A histidine, set in a helix beside a leucine and two isoleucines, marked the site examined on the HNH homing endonuclease from Pagevirus. The binder was a 68-residue minibinder built largely of β-strands. All structures and effects on binding described here were computed, not measured.

Target sequence: MKKLTFEFNPAPKPNYKRSKPTAKERGKFSSETILNIHIRDNGKCVCCGSGRVEAVPHHVIFRSQGGTGTEDNGVLVCSPCHLWAHGRADGPNGEPFNEGRKWFENYREENLL

Starting binder sequence: SSNEYALFYRDDDGRPRALLIDEDENAIIVSYRLDGDIVTFIDANGKEVPMTIDEVYERFPVYPLNQQ

Modelled complex:
């Protein structure tokens, strides 16, 4: 049978931080950070549970407001929930458009910090 | 290159997916299929990029998503 080692082995949590002096303080997610967020969130939107997520995680504290490129500031989102986070659409259960940003900030406080 | 990653997993509907991250920290999610020793990546436009399993291991550090 073909060797298919792609789908198992636990991700080593200590290895997901970059050791190189890259631009993590510039708010950009490094490649390793993107990978580790996908592993942490099990490939699903943290808000609605959809597996149809965007490849680049959402910055919960926006980059324009000093949000960092760290794992504790990134979450997987589907496109509809990402729009809700930015106040551009209502939430997945009909929540008002202007409540999404705070929903994700509360999620971060409760689950990532 | 040294900062390219591939993560192979199955989505909620059981479809085979790969997260591909390039060295400039750009990321895309594609489908894939296995045909013997060939992994074929399939983008959203249906473009296919075949790659041997050996080439995948040589090119990407690979982390499987949790299964089971």
């Amino acid at each position: 049978m073909k060797k298919l080692t792609f789908e198992f082995n636990p991700a080593p949590k200590p290895n997901y931080k970059r050791s190189k002096p890259t631009a993590k303080e510039r708010g950009k997610f490094s490649s390793e950070t993107i990978l580790n967020i996908h592993i942490r969130d099990n490939g699903k939107c943290v808000c609605c549970g959809s597996g149809r997520v965007e490849a680049v995680p959402h910055h919960v504290i926006f980059r324009s407001q000093g949000g960092t490129g760290t794992e504790d500031n990134g979450v997987l989102v589907c496109s509809p929930c990402h729009l809700w986070a930015h106040g551009r659409a209502d939430g997945p259960n009909g929540e008002p458009f202007n409540e999404g940003r705070k929903w994700f900030e509360n999620y971060r406080e409760e689950n990532l910090l | 290159s040294s900062n390219e990653y591939a993560l192979f997993y199955r989505d909620d509907d059981g479809r085979p997916r790969a997260l591909l991250i390039d060295e400039d920290e750009n990321a895309i999610i594609v489908s894939y299929r296995l045909d013997g020793d060939i992994v074929t990546f399939i983008d959203a436009n249906g473009k296919e990029v075949p790659m041997t399993i050996d080439e995948v291991y040589e090119r990407f550090p690979v982390y499987p998503l949790n299964q089971q």

In the starting complex, binder residues Y5, L7, L19, I21, Y63 and L65 lay along the target helix carrying S31, I34, L35, H38 and I39, while binder D12, A27 and I29 met the loop that follows it. Each mutant was compared with the parent sequence, meaning the best design at that point.

As a result of I28L, in the binder's third strand, predicted affinity fell. The isoleucine had only grazed target A55, and the mutant could not be placed with confidence, so the contacts offered no explanation.

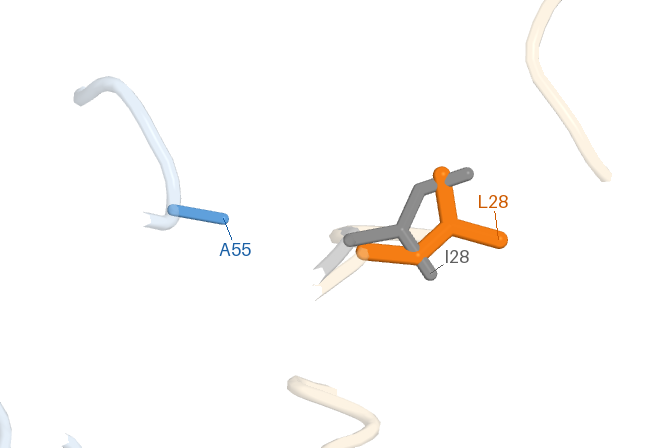
I28L is overlaid on the parent pose near target A55, with the old side chain gray, the new one orange and target residues blue. Only one of the repeated predictions is pictured each time, with dashes for its possible hydrogen bonds; the text follows the consensus of the predictions, so the two can differ.

Were the binder to take on I21V, in the second strand, the expected result would be a loss of binding. The isoleucine had rested against target S31, I34 and L35. Valine, one carbon shorter, may have filled this surface less well, although the lack of a reliable pose left that uncertain.

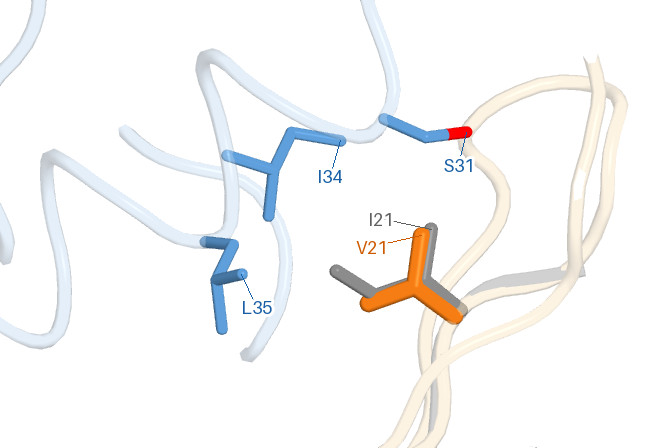
I21V is overlaid on the parent pose beside target S31, I34 and L35.

The E25G mutant was predicted to bind the target far better. In the third strand, the glutamate had formed salt bridges with target R18 and K28. Without it the binder shifted, and the backbones of G25 and E23 hydrogen-bonded to target S31. Binder E23 also paired with target K3, and binder L20 reached target L4. Removing the side chain probably let the backbone approach the start of the helix, which outweighed the lost ion pairs. This mutant became the parent sequence.

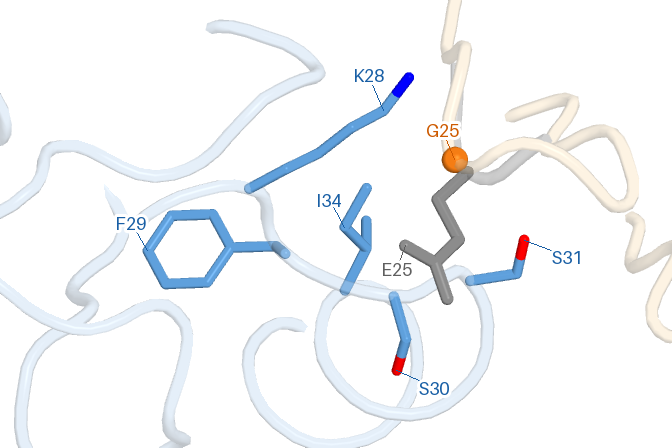
E25G is shown in the new pose with target K28, F29, S30, S31 and I34.

According to the structural model, E4Y decreased binding. The first-strand glutamate had lightly touched target K3 and L4, whereas tyrosine found no stable partner. The binder moved, losing the salt bridge from E23 to target K3 and the packing of L20 and V49 on target L4. An acid may have suited the neighbouring lysine better than a bulky ring did.

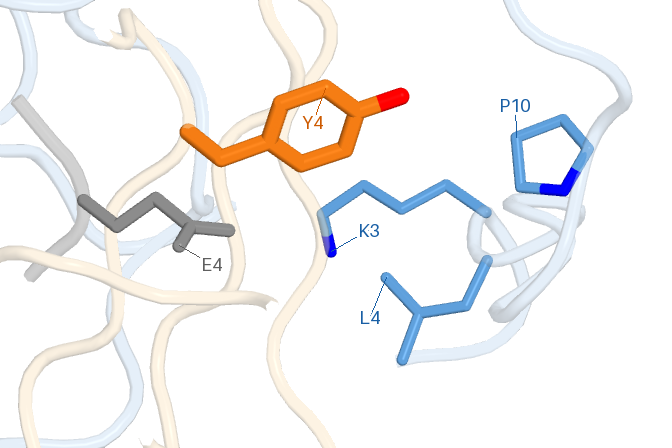
E4Y is shown with target K3, L4 and P10.

With I21L, computed affinity dropped sharply. Leucine still met target I34 and L35 but no longer S31, and in the shifted pose binder E23 lost its bonds to target S31 and K3. Since the two side chains are isomers, shape evidently mattered here as well as hydrophobicity.

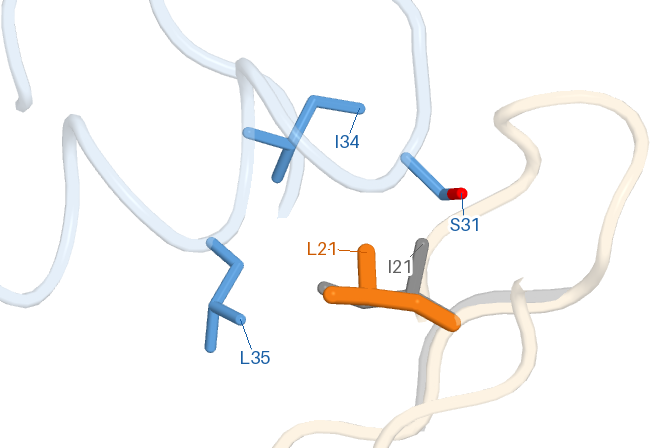
I21L is shown in the new pose with target S31, I34 and L35.

Introducing D12H into a binder loop weakened predicted binding. The aspartate had hydrogen-bonded to the backbone of target G51, but histidine lay against target K44 instead. The pose changed, and the salt bridge between binder D13 and target R52 was among the contacts lost.

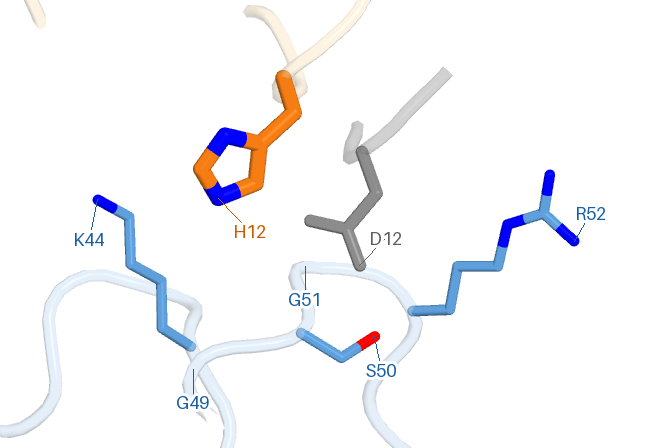
D12H is shown with target K44, G49, S50, G51 and R52.

The D12Q mutant was likewise expected to bind less well. Glutamine preserved the bond to target G51, although binder E23 lost its pairing with target K3. Both replacements removed a negative charge near target K44 and R52, suggesting that the hydrogen bond alone did not account for the preference for aspartate.

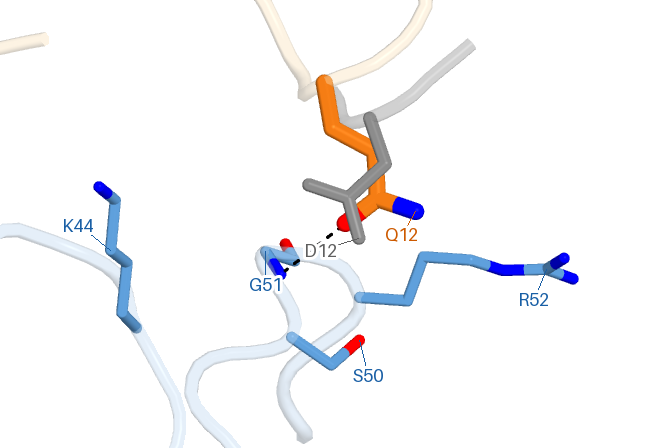
D12Q is shown with target K44, S50, G51 and R52.

In the model, Y9L/P61E increased binding. Neither position, in the first and sixth strands respectively, contacted the target consistently before or after, and binder L20 and R59 actually lost contacts with the target's N-terminus. The interface did not explain the gain, nor could it be assigned to either substitution. Both were carried into the parent sequence.

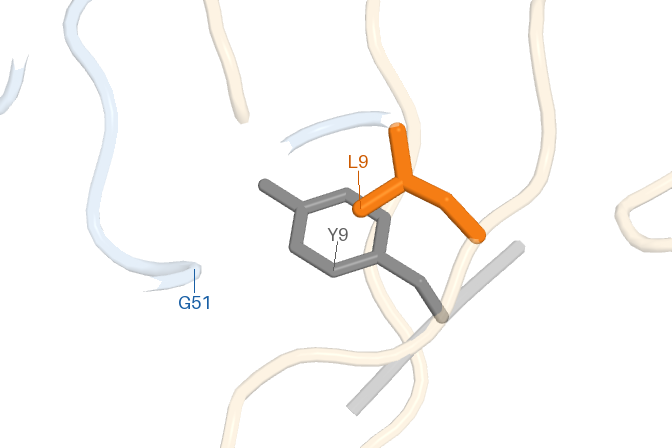
Y9L is shown with target G51.

When I28L was made in this newer parent, predicted affinity was neither gained nor lost. The isoleucine had by then come to rest on target F8, while leucine merely brushed target A55. The earlier penalty thus seemed to depend on the surrounding sequence or pose. The substitution was not kept.

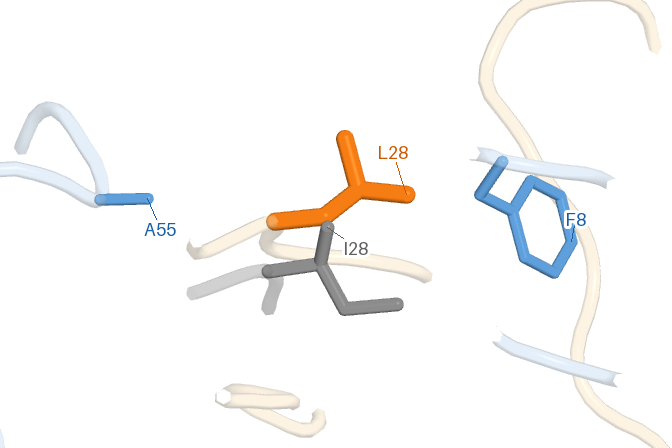
I28L is shown with target F8 and A55.

Had the binder adopted I21K, a large loss of binding would have been expected. The packing on target S31, I34 and L35 gave way to glancing contacts with I34, A55 and V56 in a different pose. A flexible, charged side chain was presumably a poor match for this largely nonpolar patch.

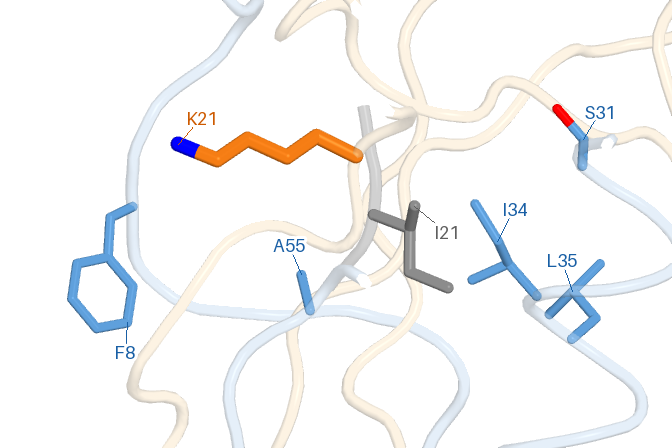
I21K is shown with target F8, S31, I34, L35 and A55.

The double mutant L19Y/I29Y was predicted to bind much worse. In the second strand, Y19 retained the leucine's contacts with target H38 and A55 and added packing and a hydrogen bond at target V53. In the third, Y29 lost the isoleucine's hold on V53 and scarcely reached A55. The backbone bonds from binder residues 22, 23 and 25 to target S31 disappeared. The larger rings may have displaced the sheet, but their separate effects could not be resolved.

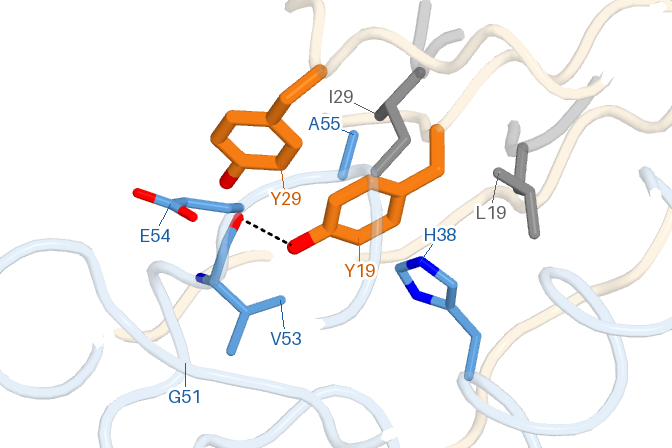
L19Y/I29Y is shown with target H38, G51, V53, E54 and A55.

By the structural model, L7I/D22M left binding essentially unaffected. I7 packed on target L35, which the leucine had only skimmed, while M22 gave up the aspartate's contact with target F8 and its backbone bond to S31. Binder E23 and G25 also released S31, and binder N66 gained a bond to target N42. Gains may have offset losses, so the S31 bonds did not appear indispensable. The parent sequence was retained.

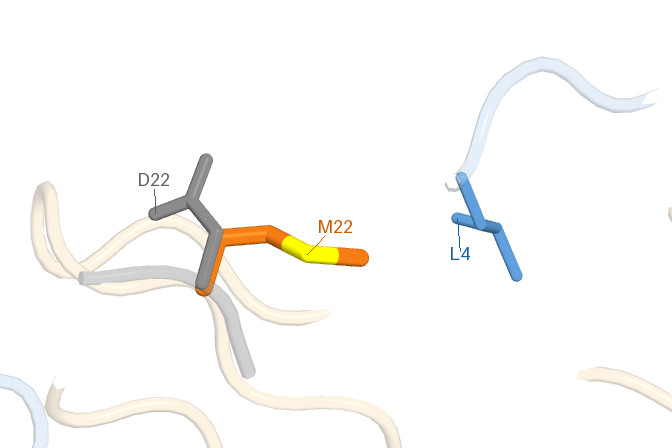
D22M is shown in the new pose with target L4.

Following K47E, in the fifth strand, computed affinity stayed about the same. The lysine had made only marginal contact with target T5, and glutamate made no lasting contact. Despite a shift in pose, this peripheral position appeared to tolerate charge reversal. The substitution was not adopted.

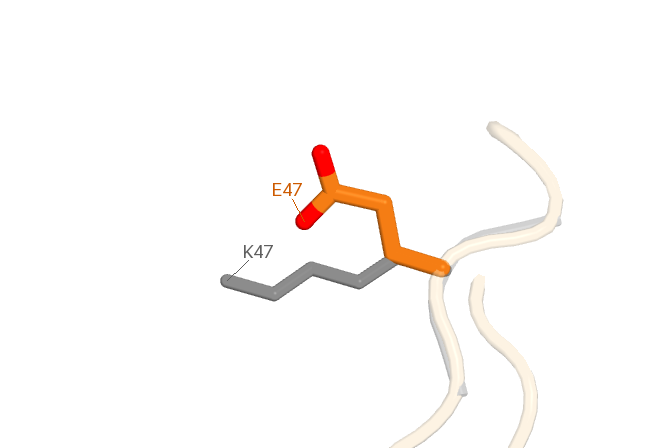
K47E is shown in the new pose, with no target residue near enough to draw.

Substituting D43N in the fourth strand brought no appreciable change in predicted binding. Neither residue engaged the target steadily. Binder D12 lost a salt bridge with target K44, apparently at little cost, and the parent sequence stood.

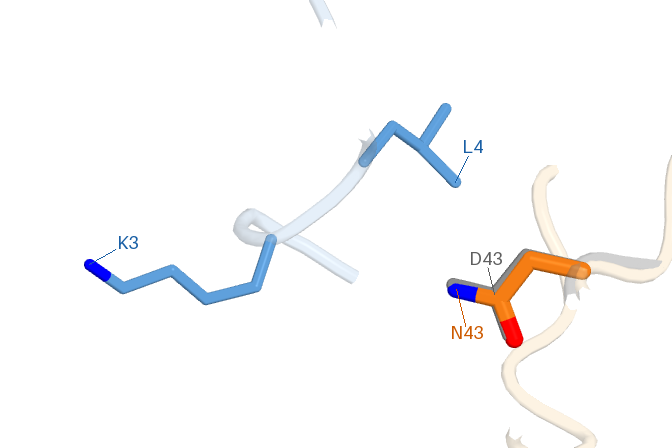
D43N is shown in the new pose with target K3 and L4.

The Y63L mutant was expected to bind the target worse. Both side chains packed on target L35 from the sixth strand, so the contacts did not distinguish them. The broader aromatic ring may have covered that leucine more completely.

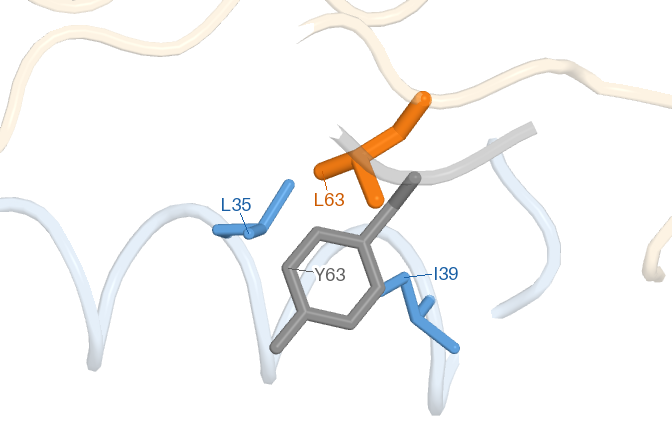
Y63L is shown with target L35 and I39.

According to the model, P64Y increased binding. Neither residue at this sixth-strand position held a steady contact, but binder L7 now packed on target I39. The effect was probably indirect, perhaps because replacing proline relaxed the backbone between the contact residues Y63 and L65. This mutant became the parent sequence.

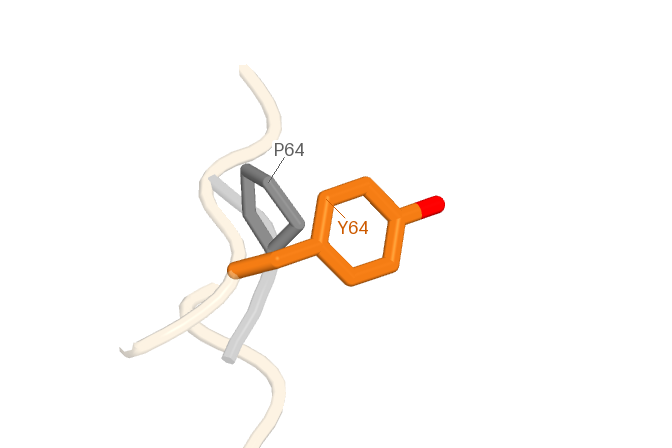
P64Y is shown, with no target residue near enough to draw.

As a result of L19F, much of the predicted affinity was lost. Phenylalanine added target V53 to the leucine's partners, H38 and A55, but the binder shifted. Although new contacts formed elsewhere, binder L7 left target I39, and D22 and E23 lost their backbone bonds to target S31. Together with the tyrosine-containing mutant, this suggested that a ring at position 19 was too large for the parent's seating.

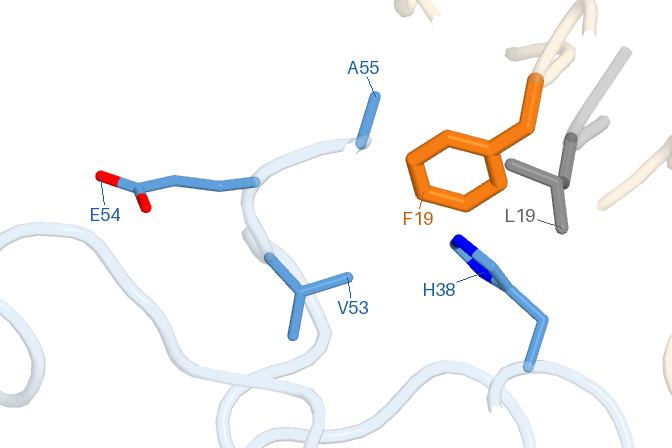
L19F is shown with target H38, V53, E54 and A55.

Were the binder to carry Y5R/L65Y, the expected result would be a severe loss of binding. R5 kept the first-strand tyrosine's contacts with target S31, E32 and L35 and added a hydrogen bond to S31. In the C-terminal loop, Y65 hydrogen-bonded to target N42 but lost the leucine's packing on I39. As the pose moved, binder L7 also left I39, and E23 and G25 released S31. The new polar contacts seemingly failed to compensate, though neither substitution could be blamed alone.

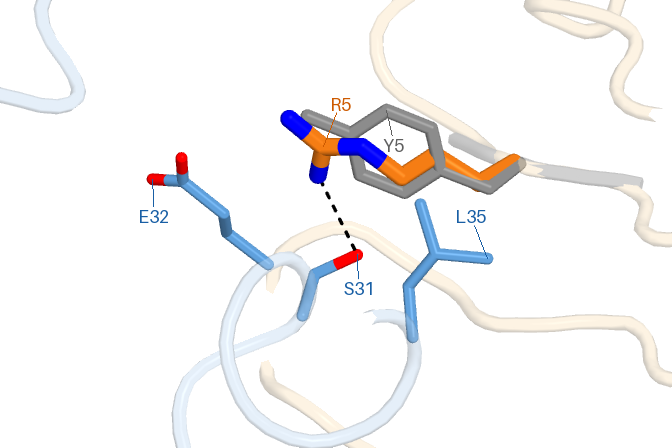
Y5R is shown in the new pose with target S31, E32 and L35.

The best design overall was therefore E25G/Y9L/P61E/P64Y, which had a confidently modelled interface and was predicted to bind far better than the starting binder.

Final binder sequence: SSNEYALFLRDDDGRPRALLIDEDGNAIIVSYRLDGDIVTFIDANGKEVPMTIDEVYERFEVYYLNQQ

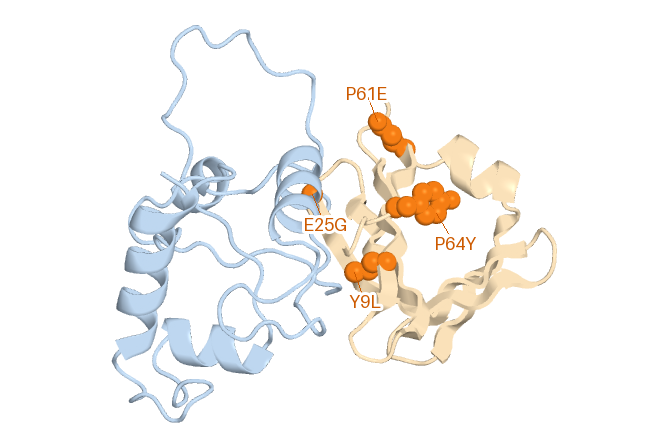
The final complex is shown with the target pale blue, the binder pale orange and the side chains that differ from the start as orange spheres.

Taken together, the predictions favored a closely fitted, mostly nonpolar face against the target helix and the adjoining loop. They preferred isoleucine at binder position 21 against target I34 and L35, leucine at 19 against H38 and A55, and tyrosine at 63 over L35. Binder Y5, L7, I29 and L65 completed this face, although none was varied alone. At its edges, the models favored glycine at 25, with the backbone close to target S31, and aspartate at 12 beside target G51 and K44. Away from direct contact, tyrosine at 64 and the L9/E61 pair were favored for less certain reasons. The predictions argued against aromatic bulk at 4 or 19, a shorter, differently branched or charged residue at 21, removal of the acid at 12, and trading nonpolar packing for extra hydrogen bonds.